# Tuning a minibinder against a cytochrome c oxidase subunit

The target is a subunit of cytochrome c oxidase, the terminal enzyme of the respiratory chain, from Pancrustacea. The site combines a long loop near its N-terminus with two helical segments, and the binder is a helical miniprotein of 72 residues. All structures and binding changes here come from computational prediction, not measurement.

Target sequence: MSPSVDSKEEIQFRTAPFDPRFPNTNQTRYCYTSFLDYHRCQKARGTDYEPCQYFKRVYTSMCPNAWVEKWNTQIEEGTFAGKI

Starting binder: QFEYLQYLLEKAKNPRLRELATREFNQQENRMLNMLSDPSLSEEEKKDVVEHFYEMMDILIEDVEKKIKRLQ

Here is the predicted structure of the unmutated complex.
């Protein structure tokens, strides 16, 4: 196998992009903040505003599924503590 | 899972793929270690963090396998 003829081909993985607010620390906060920002974005711009999906990609990458499931259930039940 | 990833990258013999996959692994590991160091997390929440890391590793391995197949 040679180096790919597309060795400069963009190899994309599902990680969250770098965010200068959370460089290498506070990754728990990065997870939670991204979840809040997704819902805040949808409330402010509507559910059809595509740029909100950036925040969903971030929290999906950063947050354990169990935490997201719990938070979504709390939102449905009206008991979620975060300000959205 | 790390051992299998190393096997795949060695089998592929593609330095750029190895470099980028290794960087991705290191980033995910560092994020997990940072979250595990968070004193506000319960033991249950720390278990969720570790499980998430392994889920991300499964995804990385899948992505590497697909990229190797496309290079053939």
């Amino acid at each position: 196998m040679s180096p790919s003829v597309d060795s400069k081909e963009e190899i994309q993985f599902r990680t969250a992009p770098f965010d200068p607010r959370f460089p290498n620390t506070n990754q728990t906060r990065y997870c939670y903040t991204s979840f809040l920002d997704y819902h805040r974005c949808q409330k402010a711009r509507g559910t059809d505003y595509e740029p909100c999906q950036y925040f969903k990609r971030v929290y999906t990458s950063m947050c354990p599924n169990a935490w997201v499931e719990k938070w979504n259930t709390q939102i449905e039940e009206g008991t979620f503590a975060g300000k959205i | 899972q790390f051992e299998y990833l190393q096997y795949l990258l060695e089998k592929a013999k593609n330095p750029r793929l190895r470099e980028l996959a290794t960087r991705e692994f290191n980033q995910q590991e560092n994020r997990m270690l940072n979250m595990l160091s968070d004193p506000s997390l319960s033991e249950e929440e720390k278990k969720d963090v570790v499980e998430h890391f392994y889920e991300m590793m499964d995804i990385l391995i899948e992505d590497v396998e697909k990229k190797i197949k496309r290079l053939q």

Each trial adds several mutations to the parent sequence, meaning the best binder so far. Residues belong to the binder unless I assign them to the target.

## The center of helix 2 and its flanks

Relative to the parent sequence, Q28R/R31E/D38N is predicted to make a much poorer binder. In the parent, R31 on helix 2 hydrogen bonds to target Q27 and the backbone of target A16, and lies against target M62. Loop residue D38 bonds to target T28, while Q28 only grazes the surface. The variant cannot be placed reliably. Glutamate lacks arginine's reach and hydrogen bond donors, making R31E a suspect, though the other mutations may contribute.

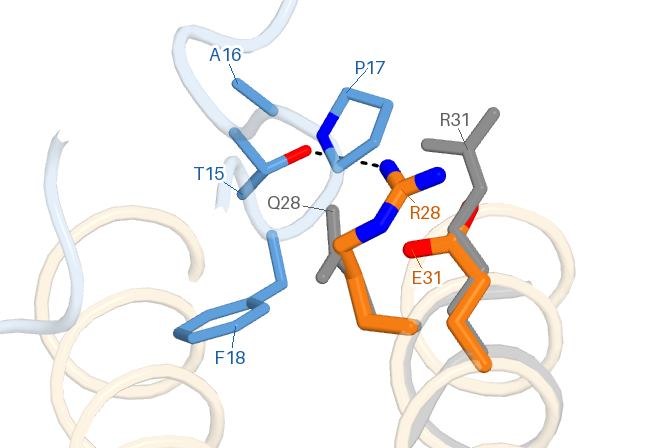
R31E and Q28R near target T15, A16, P17 and F18, with the old binder overlaid on the new pose, old side chains gray, new ones orange and target residues blue. Dashes in these pictures mark polar contacts in a single prediction; some don't hold up in repeat predictions, and the text doesn't count them.

Once A21L/L41I/E55V is introduced, the modelled interaction weakens. I41, in the loop between helices 2 and 3, still rests on target W67. However, L21 loses alanine's faint contact with target F13, and V55 cannot keep glutamate's hydrogen bond to target N65. The binder also shifts and D63 leaves target F13, so no single cause stands out.

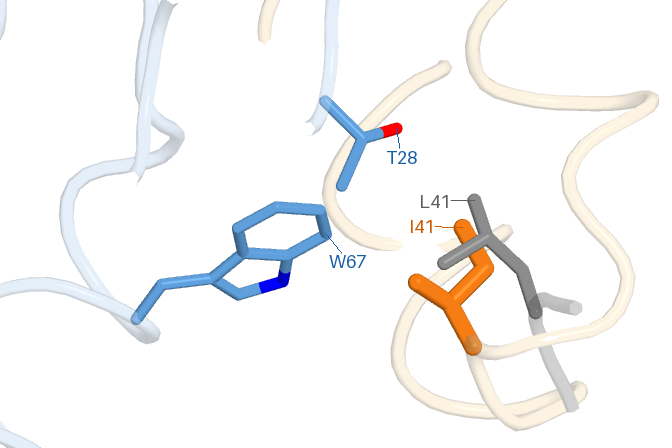
L41I beside target T28 and W67.

Here's my read on the prediction for R31E/E55Y/E62Q: probably a large loss in affinity. E62 has no stable target partner to lose, but R31 and E55 both make hydrogen bonds in the parent. Again no reliable binding mode emerges. Seeing this twice with R31E suggests that an acid is a poor fit at the center.

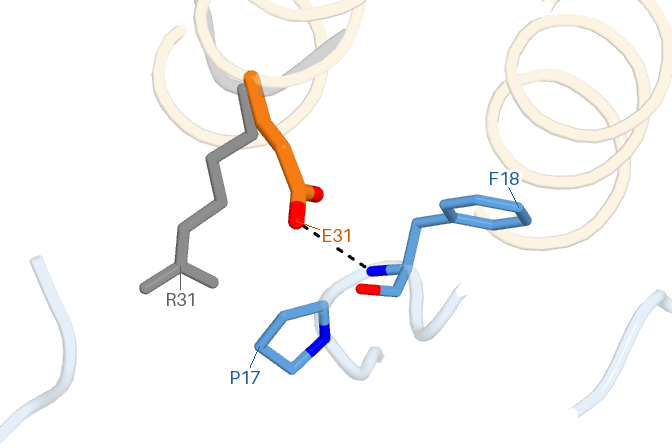
R31E near target P17 and F18, with the old binder overlaid on the new pose.

With A21G/E24Q/D48E, predicted binding improves, and this variant becomes the parent sequence. Q24 keeps the hydrogen bond to target T15 and the contact with target F13, a ring that may prefer an uncharged neighbor. The longer E48 still bonds to target W67 and now reaches target A66, while G21 stays marginal. Elsewhere, L17 meets target I11, binder Q27 meets target F18, and R31 adds a bond to the backbone of target P17. The credit belongs to the set.

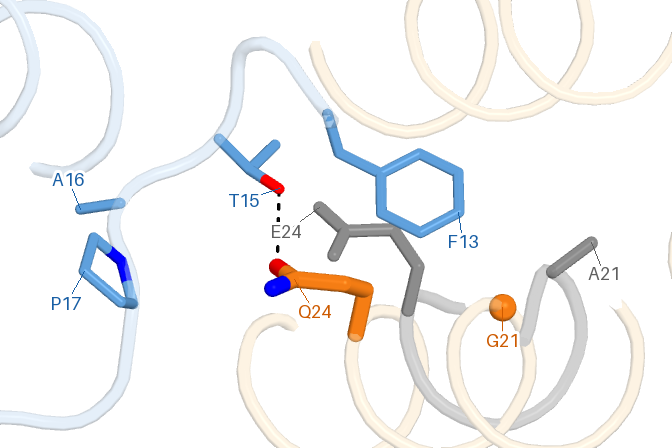
E24Q and A21G alongside target F13, T15, A16 and P17.

So, L20E/Q27Y/N34S versus the new parent: the variant is expected to bind more weakly. N34 hydrogen bonds to the target backbone at N24, N26 and Q27, and the shorter serine keeps only the first of these. Y27 retains the contact with target F18. E20 stays against target I11 and F13, but putting a charge on those hydrophobic side chains may carry its own cost.

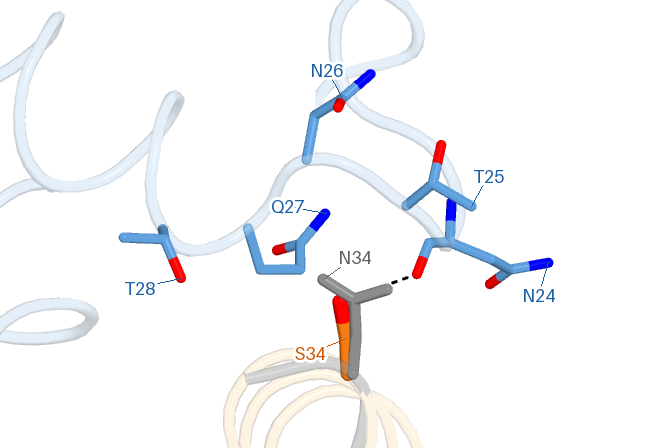
N34S beside the target stretch from N24 to T28.

## Where helices 2 and 3 share the surface

If the binder takes on E45D/L60T/R70K, its predicted engagement is essentially preserved, and the parent stays. D45 lies against target W67 as glutamate does, and T60 still reaches target F13. Position 70 merely trades a glancing contact with target E10 for one with target E9. These helix 3 positions appear to tolerate some shortening in this background.

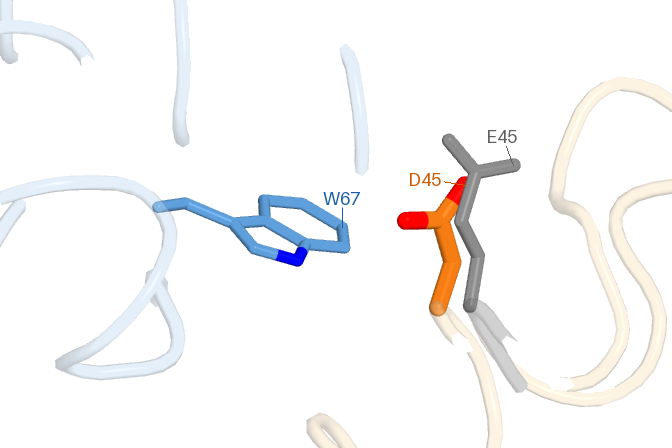
E45D next to target W67.

Relative to the parent sequence, Q28W/M56Q gives a better predicted binder, and both mutations carry forward. The contacts don't readily explain why. W28 gives up glutamine's contact with target T15 without finding a stable replacement, and Q56 touches target S61 just as methionine does. Elsewhere, F53 gains target M62 while E55 loses its bond to target N65, so the benefit may be indirect.

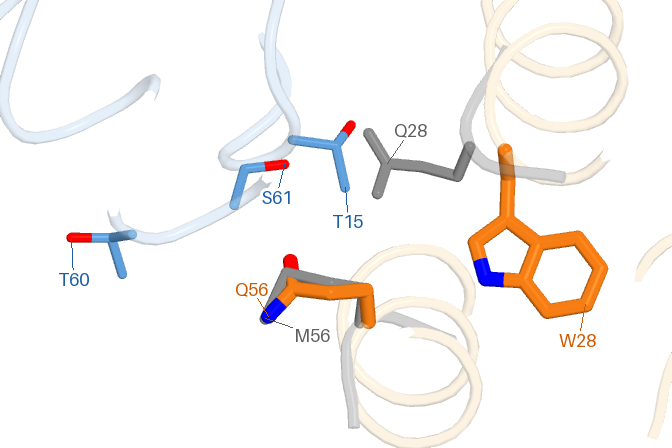
M56Q and Q28W with target T15, T60 and S61.

Once R31V/E45Q is introduced, the computed interaction weakens. Q45 stays on target W67. V31 sits against target F18, Q27 and M62, but its side chain cannot replace arginine's hydrogen bonds, and N34 also loses part of its hold on the target backbone. New contacts from W28 do not make up the difference. Taken with the glutamate trials, this suggests that position 31 needs a long hydrogen bond donor.

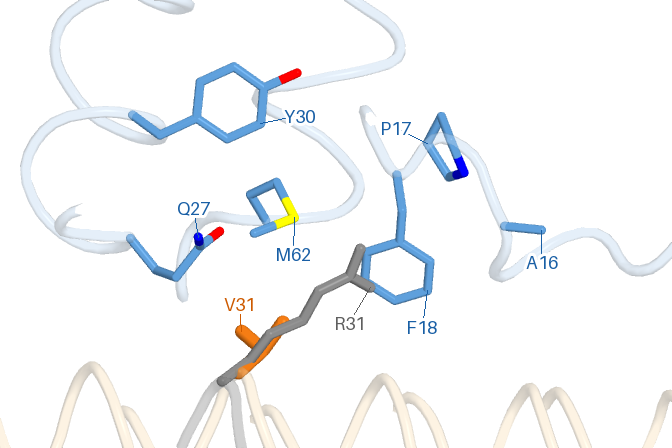
R31V among target A16, P17, F18, Q27, Y30 and M62.

My read on P15E/N34D/R70K, going by the model, is a probable loss in affinity. Positions 15 and 70 have no lasting target contact before or after. D34 keeps the bonds to the backbone of target N26 and Q27 but loses the one to target N24. Aspartate has asparagine's shape without its donor group, and its charge may be costly to bury against backbone.

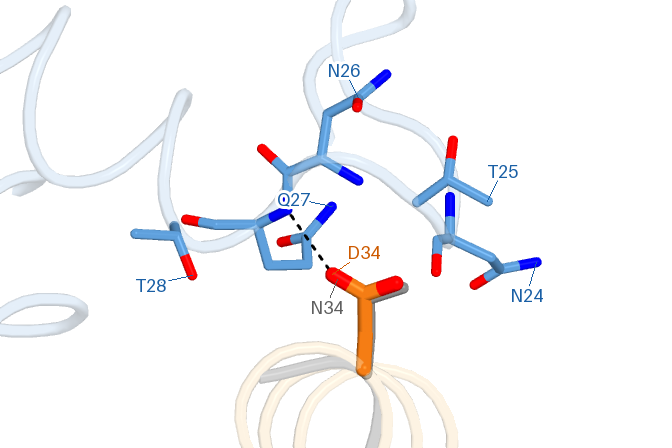
N34D against target N24, T25, N26, Q27 and T28.

## The hydrophobic patch at target I11 and F13

With L20P/K67I/R70M, predicted binding deteriorates sharply. L20 covers target I11 and F13, whereas proline only brushes the latter and probably distorts helix 2. I67 contacts both residues but gives up lysine's hydrogen bond to the backbone of target Q12, and M70 remains unengaged. R16 and L17 also lose contacts with this patch, which would fit a disturbed helix.

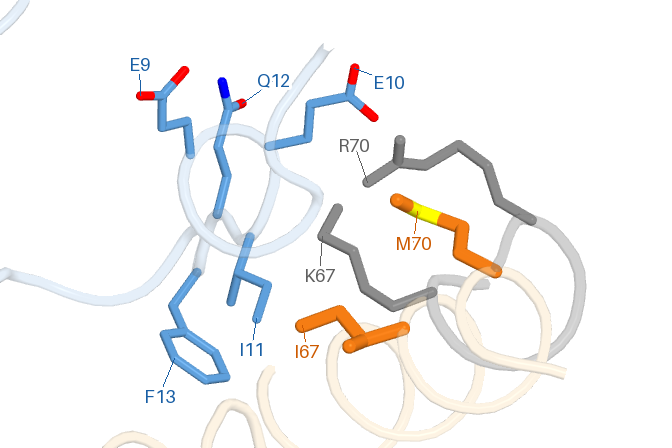
K67I and R70M near the target stretch from E9 to F13.

Set against the parent, the R16E/V49L variant is computed to bind more weakly. E16 still touches target I11, although its charge is reversed near the acidic target residues E9 and E10. The larger L49 moves from target W67 to target P64. Either repulsion or altered packing could be responsible, and the gains elsewhere, including a salt bridge from E45 to target K70, are not enough to compensate.

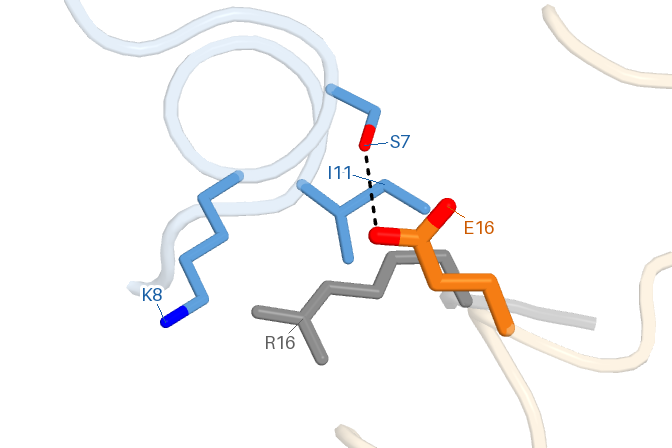
R16E with target S7, K8 and I11.

If the binder takes on N14Y/L17V/N34E, its engagement is expected to be impaired. V17 loses leucine's contacts with target I11 and F13, and Y14 finds no stable partner where asparagine grazes target I11. E34 behaves like the earlier aspartate, bonding to the target backbone at N26 and Q27 but not N24. Both thinner coverage of the patch and the added charge are plausible costs.

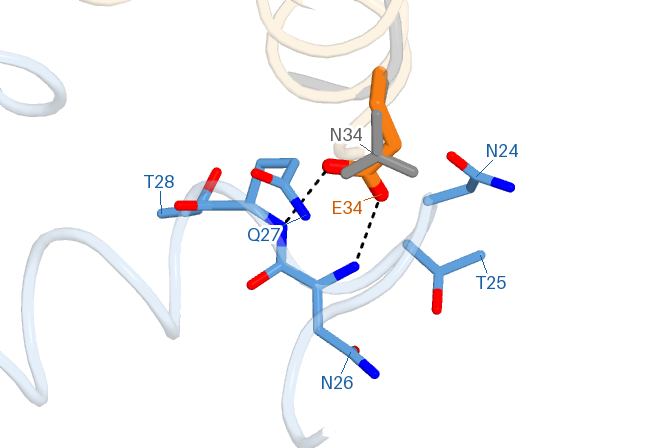
N34E beside target residues N24 through T28.

Relative to the parent sequence, L17V/E45F/L60T makes a far poorer binder in the prediction. V17 holds on to target I11 but not F13, and T60 also loses that ring, while F45 stays on target W67. H52, F53 and Q56 shed packing around target S61 and M62. Since L60T is tolerated in an earlier combination, trimming two neighbors of target F13 at once may be the problem, though E45F cannot be excluded.

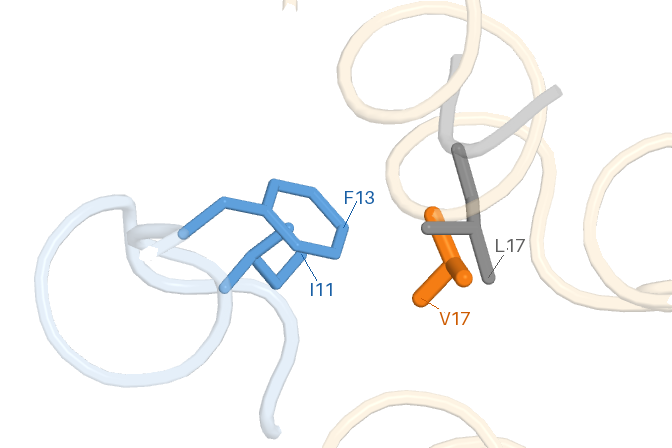
L17V facing target I11 and F13.

## Along the target loop, from T28 back to F13

Once R31P/D38Q/L41R is introduced, the predicted interaction weakens greatly, and the binder has no dependable placement. The mutations replace the central arginine, the aspartate that bonds to target T28 and a leucine that lies on target W67. Proline offers none of arginine's hydrogen bonds and fits badly in mid-helix, but any of the three could contribute.

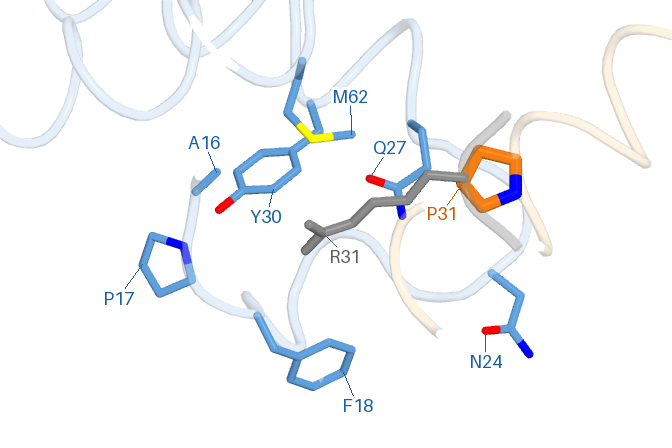
R31P among target A16, P17, F18, N24, Q27, Y30 and M62.

For N30L/N34Y/K67S, I read the prediction as a likely drop in affinity. Y34 leans on target N24 and T25 but makes none of asparagine's backbone hydrogen bonds. S67 loses the bond to the backbone of target Q12 and hardly reaches target I11, while L30 loses only a faint contact with target N24. The missing backbone bonds seem the likeliest explanation.

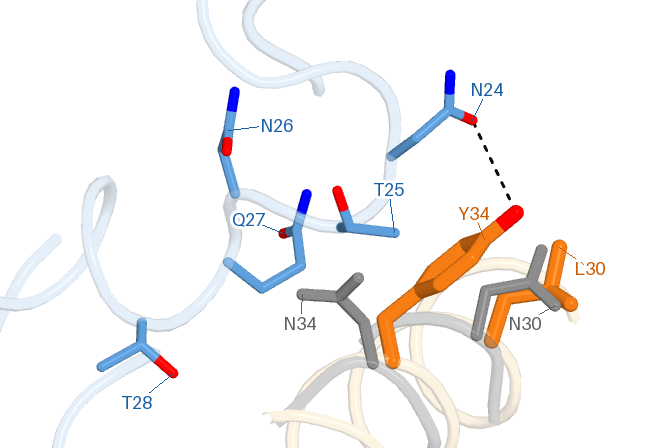
N34Y and N30L along target N24 to T28.

With Q24M/E45D/L60I, modelled binding improves over the parent, and the mutations are kept. M24 exchanges a hydrogen bond to target T15 for packing against it, while still touching target F13. I60 moves from target F13 to T15, and W28 now joins it there. D45 remains on target W67, as in the earlier neutral trial. A more hydrophobic enclosure for the threonine's methyl group may explain the gain, although no mutation is tested alone.

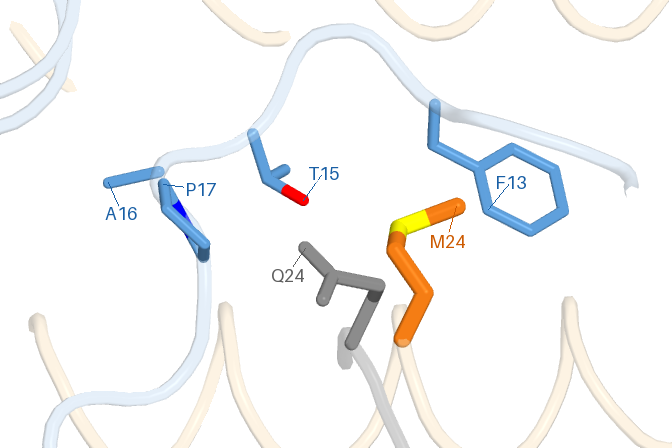
Q24M beside target F13, T15, A16 and P17.

## The whole interface

The best design carries A21G/E24M/Q28W/E45D/D48E/M56Q/L60I relative to the start. It is predicted to bind far better, with a confidently modelled interface.

Final binder: QFEYLQYLLEKAKNPRLRELGTRMFNQWENRMLNMLSDPSLSEEDKKEVVEHFYEQMDIIIEDVEKKIKRLQ

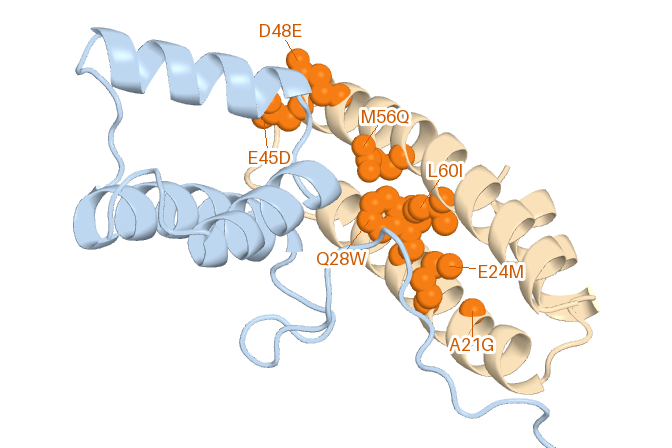
The final complex, with the target pale blue, the binder pale orange and side chains that differ from the start as orange spheres.

Because the mutations come in groups, preferences at single positions are inferences. At the center, the predictions favor polar side chains that bond to the target's backbone: a long donor, R31, for target A16 and P17, and a neutral amide, N34, for target N26 and Q27. Every variant that replaces either one fares worse.

Over target I11, F13 and T15, they favor generous hydrophobic coverage from L17, L20, M24, W28 and I60, with R16 alongside and K67 bonding to the backbone of target Q12. Around target W67, the favored arrangement is packing from M35, L41, D45 and V49, plus a hydrogen bond from E48. D38 bonds to target T28, and H52, never mutated here, holds the target backbone at T60, S61 and C63.

The predictions argue against prolines at contact positions in helix 2, acids at positions 16, 20, 31 and 34, and combinations that strip hydrophobic cover from target I11 and F13.